Q: The target is an ACB domain-containing protein from Eumetazoa, possibly just one domain of it: MEEEFKSAVDKINNLASKPSNEDLLEIYGLYKQATVGDCNTDRPGFFDQKNRAKWDSWNSKKGMSTEEAKQAYIKKANSL

The starting binder is a nanobody, numbered sequentially along its chain: EVQLVESGGGLVQAGGSLRLSCVASGIPLIIHSLAWYRQPPGNERDWVATILDDDTNYADSVKGRFTVSRDNAKNTLYLQMNSLEPEDTATYYCWDRDNNIWGQGTLVTVSS

In silico complex, binder last:
Amino acid sequence: MEEEFKSAVDKINNLASKPSNEDLLEIYGLYKQATVGDCNTDRPGFFDQKNRAKWDSWNSKKGMSTEEAKQAYIKKANSL
Amino acid sequence: EVQLVESGGGLVQAGGSLRLSCVASGIPLIIHSLAWYRQPPGNERDWVATILDDDTNYADSVKGRFTVSRDNAKNTLYLQMNSLEPEDTATYYCWDRDNNIWGQGTLVTVSS
């Protein structure tokens, strides 16, 4: 699984076309949950909308184990 | 493992150009906020440029001379530096804000 996760991370950088913003945010949230665990930072300020959306995606994964997050990341990356 | 490695530094004459590279591994580069910083000799690390998706921002001191860009297929962040001045002499670092990870730096020396 760790090898599959690393391969999926590389796959995202090599996609033939840019994923939707919604898909990129899901990928980001799963990546942070998989690599760090539950969200442990403050939400970015009101004027930093892109980073707020990224944080919201990560925070929404709270409670998911790092193993579950890696599996979900692999599945999502493969669907793109 | 997450890693950033800078290269491309060297000695250049004032008015010259260099392109720095930062090769990333273990990072989904396209959605991360990535930056270049520089540390002049005997000074603190100063922000140079940031890229997030297609949005770029530059310190006033480098606007119009430096361009940050990204090649996702090569997992690489670039800094194109034109019209170099002696004041640009510094060790240049790349930074991934989302992982709070720094590279080891690459030295740029601009001679007059």

A: All structures and binding outcomes here are computed predictions, not measurements.

Q: The first trial puts histidine in place of the binder's Leu52 and tryptophan in place of Asp55, which respectively pack against and form a salt bridge with the target's Lys50. What's that likely to do to binding?

A: Likely diminish it greatly. No reliable complex emerges, perhaps partly because a charge pair is lost.

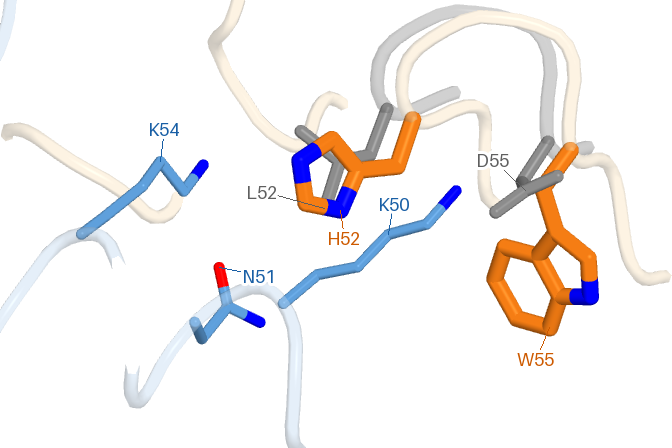
Histidine 52 and tryptophan 55 near Lys50, Asn51 and Lys54, with old side chains gray, new ones orange and target residues blue. The close-ups each come from a single predicted structure, whose polar contacts are dashed; a bond that most other predictions lack is treated as absent in the text.

Q: Is threonine in place of Leu52, with serine in place of Asp98, an improvement? In CDR3, Asp98 hydrogen-bonds to the target's Tyr28, pairs with Lys54 and bonds through backbone to Lys32.

A: No, it's a large predicted step backward, with no dependable pose. Serine cannot supply that salt bridge, which may contribute.

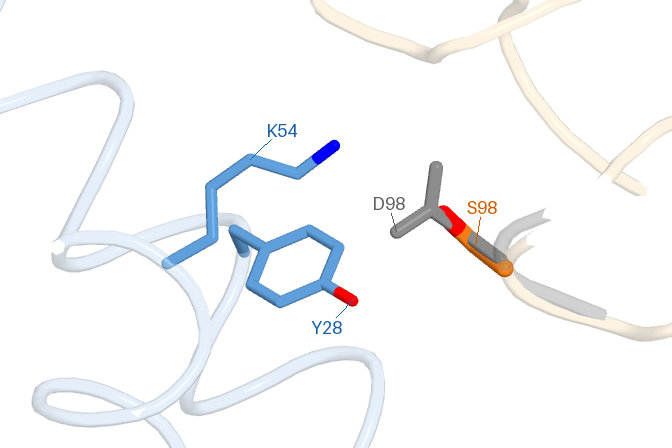
Serine 98, overlaid on the earlier pose, with target Tyr28 and Lys54.

Q: Asp53 pairs with the target's Lys18 and Lys50. What do you expect from serine in place of Asp53 and glutamate in place of Asp98, the Lys54 partner?

A: Probably much weaker binding, and the docking is uncertain. Glutamate keeps the charge, so its extra length or the loss of Asp53 could be responsible.

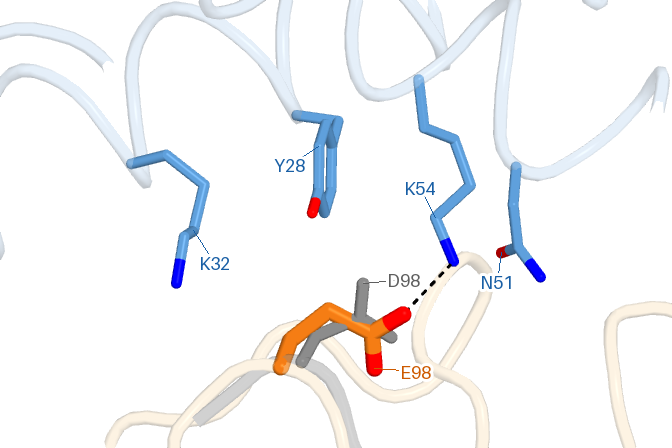
Glutamate 98 with target Tyr28, Lys32, Asn51 and Lys54.

Q: In CDR1, Pro28 rests on the target's Tyr31, and Ser33 grazes Lys54. Would leucine in place of Pro28 and tyrosine in place of Ser33 make the binder better?

A: Probably not; it looks far worse. No pose is trustworthy, though added bulk might crowd the loop.

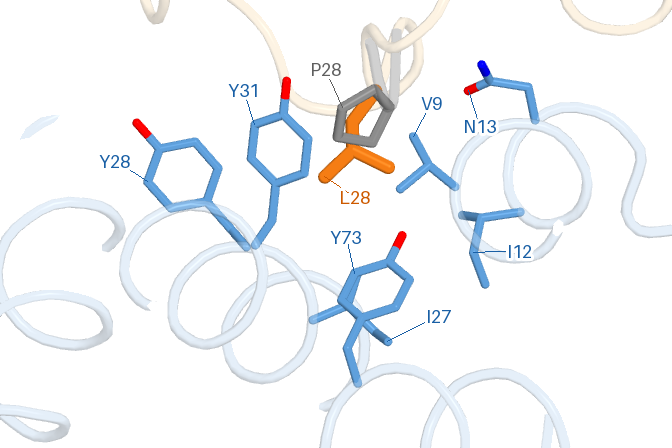
Leucine 28 among target Val9, Ile12, Tyr31 and Tyr73.

Q: Binder Ile31 contacts the target's Leu24, Leu25, Tyr28 and Lys54, while His32 lies against Tyr28 and Tyr31. What are phenylalanine in place of Ile31 and valine in place of His32 likely to do?

A: Likely diminish binding sharply, leaving no settled pose. Both reshape the surface facing the target's tyrosines, possibly spoiling the fit.

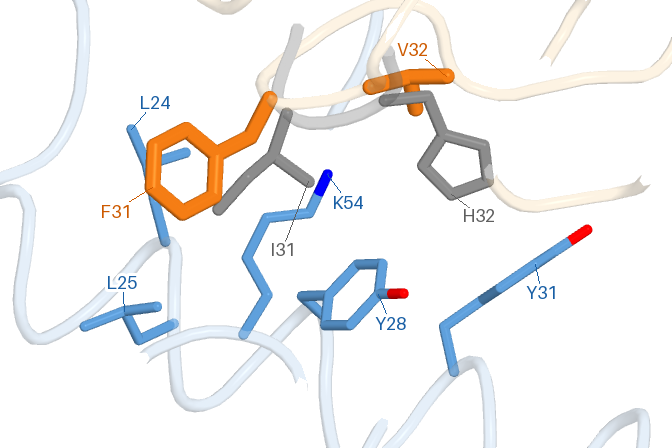
Phenylalanine 31 and valine 32 near target Leu24, Tyr28 and Tyr31.

Q: Is glutamate in place of Ile30, which touches the target's Lys18, an improvement alongside isoleucine in place of Asp98, the Lys54 partner?

A: No, it's predicted to be far worse and docks unconvincingly. Isoleucine offers neither charge nor a side-chain hydrogen bond, a plausible cost.

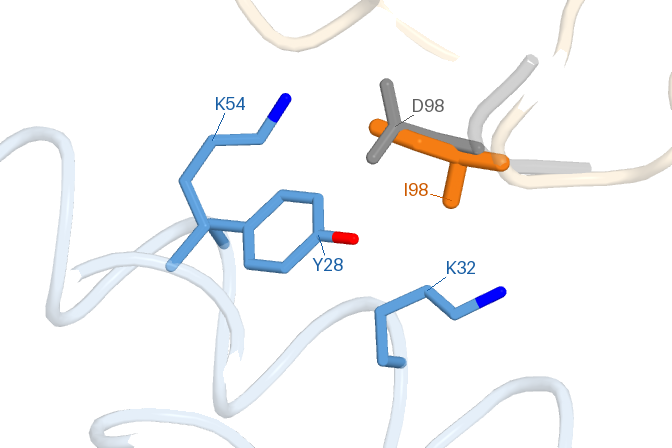
Isoleucine 98, overlaid on the earlier pose, with target Tyr28, Lys32 and Lys54.

Q: Leu29 makes a backbone hydrogen bond to the target's Asn13. What do you expect from tyrosine in place of Leu29 and aspartate in place of His32, beside the target's tyrosines?

A: Probably a large weakening, with no credible placement. Burying a carboxylate against aromatic rings may be unfavorable.

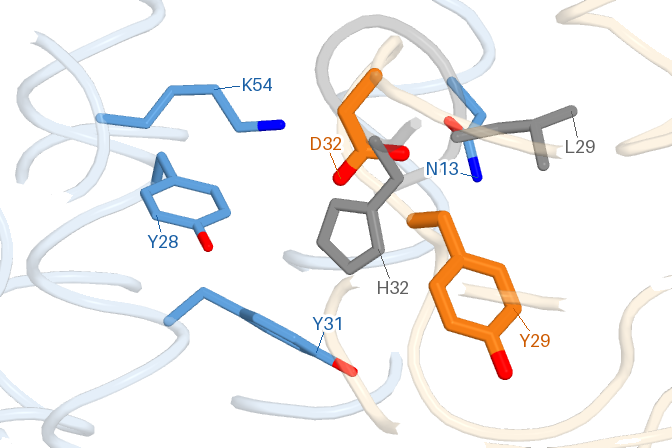
Tyrosine 29 and aspartate 32, overlaid on the earlier pose, with target Asn13, Tyr28 and Tyr31.

Q: Would threonine in place of Pro28, on the target's Tyr31, and leucine in place of Ser33, at the edge of Lys54, help?

A: Probably not; it looks far worse, and the pose is unresolved. Both failed variants at this pair enlarge residue 33, which may have little room.

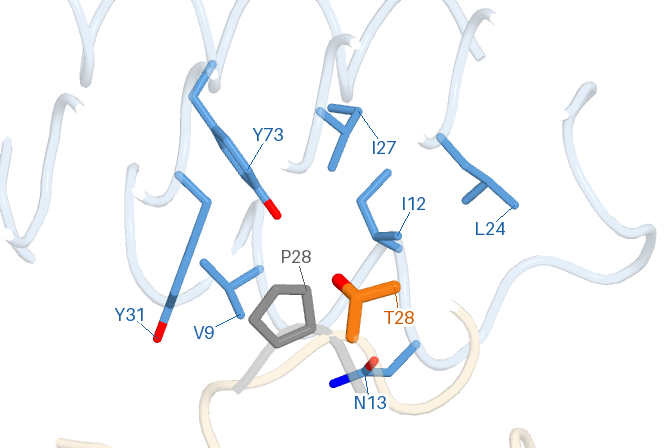
Threonine 28 among target Val9, Ile12, Tyr31 and Tyr73.

Q: Gly26 and Asn99 hydrogen-bond to the target's Tyr31, and Leu52 leans on Lys50. What are threonine in place of Gly26, aspartate in place of Leu52 and leucine in place of Asn99 likely to do?

A: Likely enhance binding, so this becomes the best design so far. Thr26 keeps the backbone bond and reaches the target's Lys6, Leu99 packs on Tyr31, and Asp52 takes over the Lys50 salt bridge from Asp55. Extra packing and a relocated charge pair may share the credit.

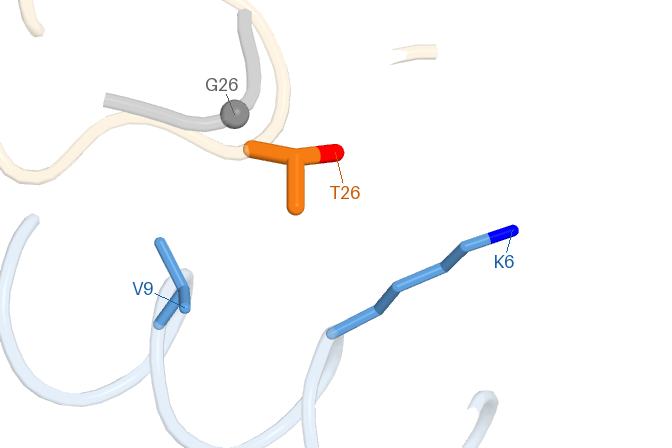
Threonine 26 with target Lys6 and Val9.

Q: Pro28 now touches the target's Val9 and Tyr31, and Ile30 touches Leu24. Is glutamine in place of Pro28, with valine in place of Ile30, an improvement on the best design so far?

A: Yes, a predicted improvement, and both carry forward. Gln28 packs against the target's Ile12, Tyr31 and Tyr73, hydrogen-bonding to Tyr73, while Val30 meets Ile12. A long side chain with a polar tip seems to suit this partly oily pocket.

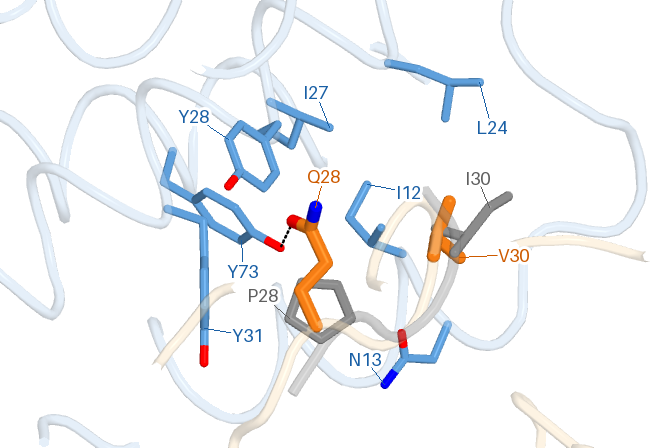
Glutamine 28 and valine 30 among target Ile12, Leu24, Tyr31 and Tyr73.

Q: What do you expect from phenylalanine in place of Gln28, threonine in place of Val30 and valine in place of Asp53? The old residues engage the target's Tyr73, Ile12 and Lys50, respectively.

A: Probably much weaker binding, without a reliable pose. Losing a hydrogen bond, an oily contact or a salt bridge could each matter.

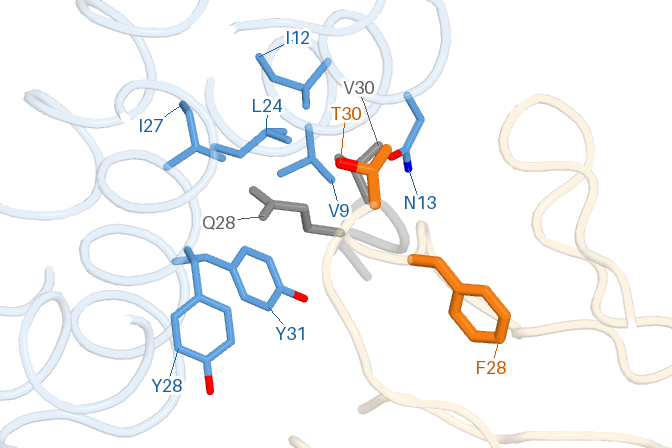
Phenylalanine 28 and threonine 30 near target Ile12, Leu24 and Tyr31.

Q: Binder Ile27 and Leu29 both bond through backbone to the target's Asn13. Would arginine in place of each help?

A: Probably not; it looks far worse, with no clear docking. Two long, charged side chains might disturb the loop presenting that backbone.

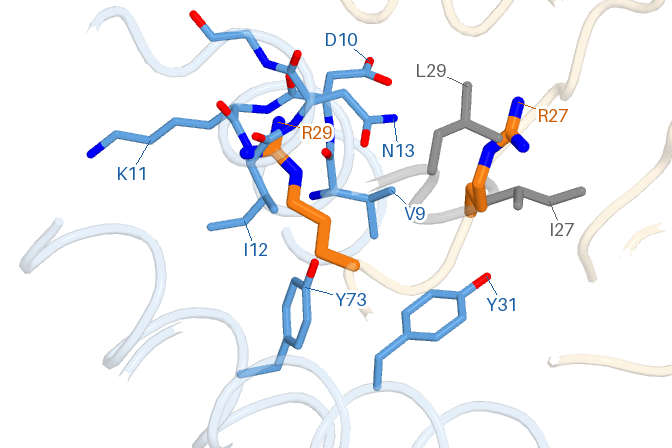
Arginines 27 and 29, overlaid on the earlier pose, near target Asp10, Asn13 and Asn14.

Q: Thr26 contacts the target's Phe5, Lys6 and Tyr31, and Asp52 pairs with Lys50. What are glycine in place of Thr26 and leucine in place of Asp52 likely to do?

A: Likely diminish binding greatly. Gly26 only brushes the target's Val9 and Asn13, Leu52 merely packs on Lys50, and Gln28 and Val30 lose packing too. This reversal suggests that at least one of the two earlier substitutions matters.

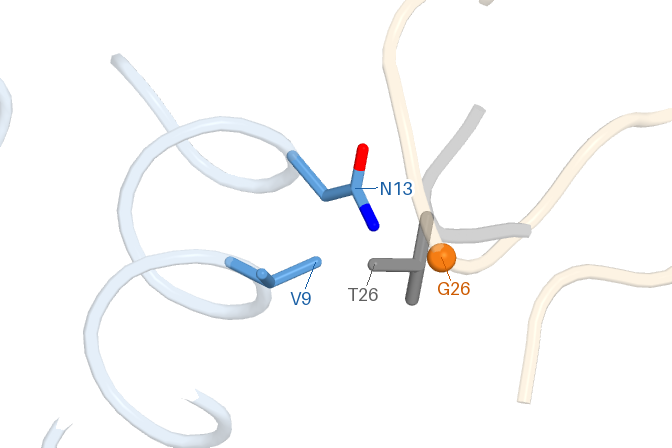
Glycine 26 with target Val9 and Asn13, the old binder overlaid on the new pose.

Q: Is leucine in place of Val30, with threonine in place of Ile31, an improvement? Val30 touches the target's Ile12, and Ile31 touches Leu24, Tyr28 and Lys54.

A: Yes, a predicted improvement, making this the best design so far. Leu30 spans the target's Ile12, Pro19 and Leu24 and adds a backbone bond to Asn13. Thr31 keeps Tyr28 and the backbone bond to Lys54. The smaller threonine may leave room for leucine to fill the hydrophobic patch.

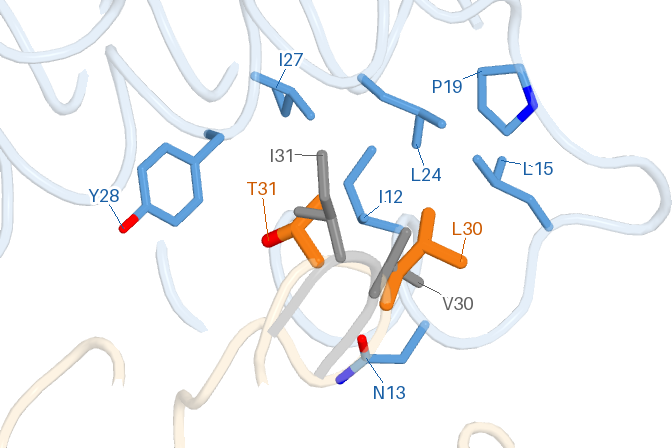
Leucine 30 and threonine 31 among target Ile12, Pro19, Leu24 and Tyr28.

Q: Arg97 hydrogen-bonds to the target's Asn51, and Leu99 packs against Tyr31 and Lys32. What do you expect from tyrosine in place of Arg97 and glutamate in place of Leu99?

A: Probably a large weakening. Tyr97 only packs on the target's Asn51, and Glu99 hydrogen-bonds to Tyr31 but leaves Lys32. Thr26 and Leu30 also shed contacts, so the whole binder may sit less snugly.

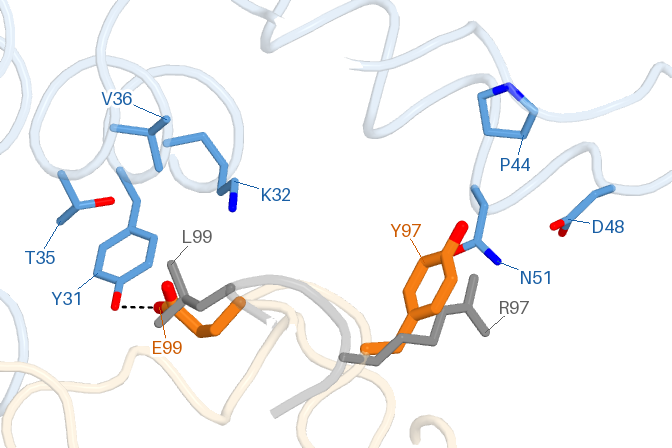
Tyrosine 97 and glutamate 99 near target Tyr31, Lys32 and Asn51.

Q: Would glutamine in place of binder Ile27, asparagine in place of Thr31 and leucine in place of Asp98 help? Ile27 bonds to the target's Asn13, and the others engage Tyr28 and Lys54.

A: Probably not; it looks far worse, and no pose is convincing. The missing carboxylate is one suspect among three.

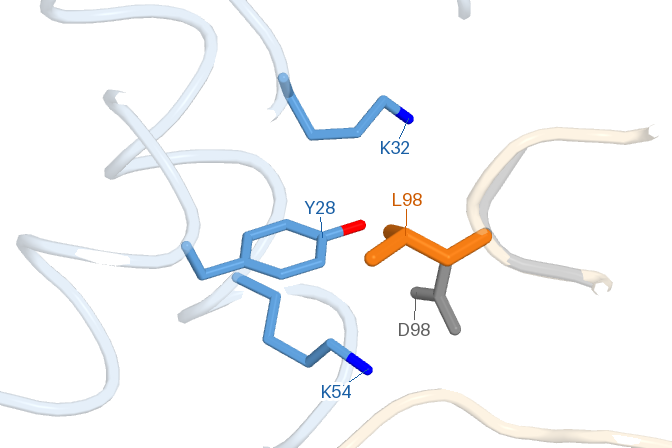
Leucine 98, overlaid on the earlier pose, with target Tyr28, Lys32 and Lys54.

Q: What are asparagine in place of binder Ile27, at the target's Asn13, and tyrosine in place of Asp98, at Tyr28 and Lys54, likely to do?

A: Likely diminish binding sharply, with the docking uncertain. Every replacement of Asp98 fares badly, suggesting both size and charge matter, though none comes alone.

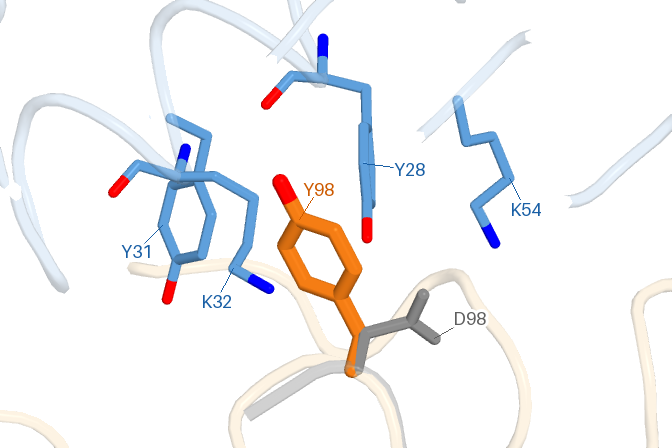
Tyrosine 98, overlaid on the earlier pose, with target Tyr28, Tyr31, Lys32 and Lys54.

Q: Is valine in place of both Thr26 and Leu29 an improvement? Thr26 meets the target's Phe5, Lys6 and Tyr31, and Leu29 bonds to Asn13.

A: No, it's predicted to be on par, so neither is kept. Val26 retains threonine's contacts, suggesting shape matters more than the hydroxyl. Val29 keeps the backbone bond and packs on the target's Asn13, while Leu30 loses Pro19.

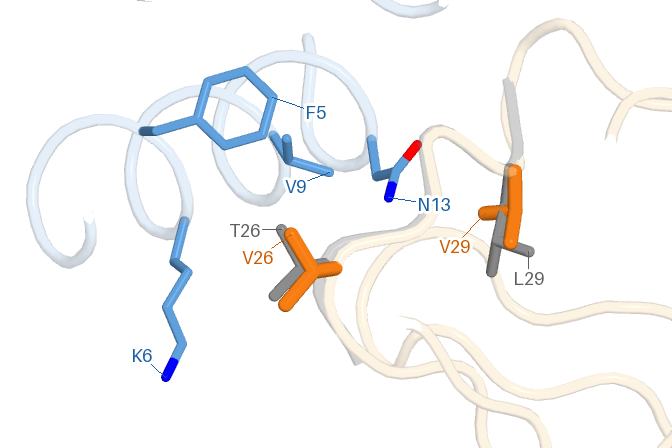
Valines 26 and 29 with target Phe5, Lys6, Val9 and Asn13.

Q: Which design is best overall?

A: The one carrying Thr26, Gln28, Leu30, Thr31, Asp52 and Leu99, with a confidently modelled interface and far better predicted binding than the start: EVQLVESGGGLVQAGGSLRLSCVASTIQLLTHSLAWYRQPPGNERDWVATIDDDDTNYADSVKGRFTVSRDNAKNTLYLQMNSLEPEDTATYYCWDRDLNIWGQGTLVTVSS

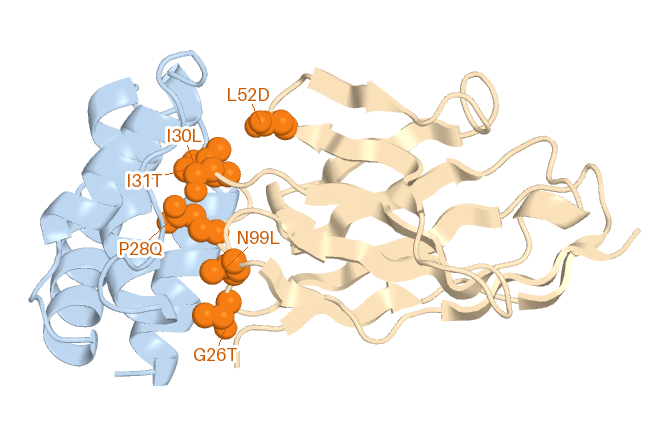
The final complex, target pale blue and binder pale orange, with side chains changed from the start as orange spheres.

Q: What does this target want from a binder?

A: The predictions favor a closely fitted CDR1: a small branched residue at 26 against the target's Phe5 and Lys6, glutamine at 28 reaching Tyr73, and leucine at 30 on Ile12, Pro19 and Leu24. Binder Thr31 and His32 cover the target's Tyr28, while the loop's backbone bonds to Asn13.

Elsewhere, they favor aspartates at 52 and 53 for the target's Lys50, Asp98 for Tyr28 and Lys54, Arg97 for Asn51, and leucine at 99 against Tyr31 and Lys32.

They disfavor removing those aspartates, replacing His32, enlarging Ser33, or putting polar or charged residues at binder position 27. Because substitutions always come in groups, each single-position preference remains an inference.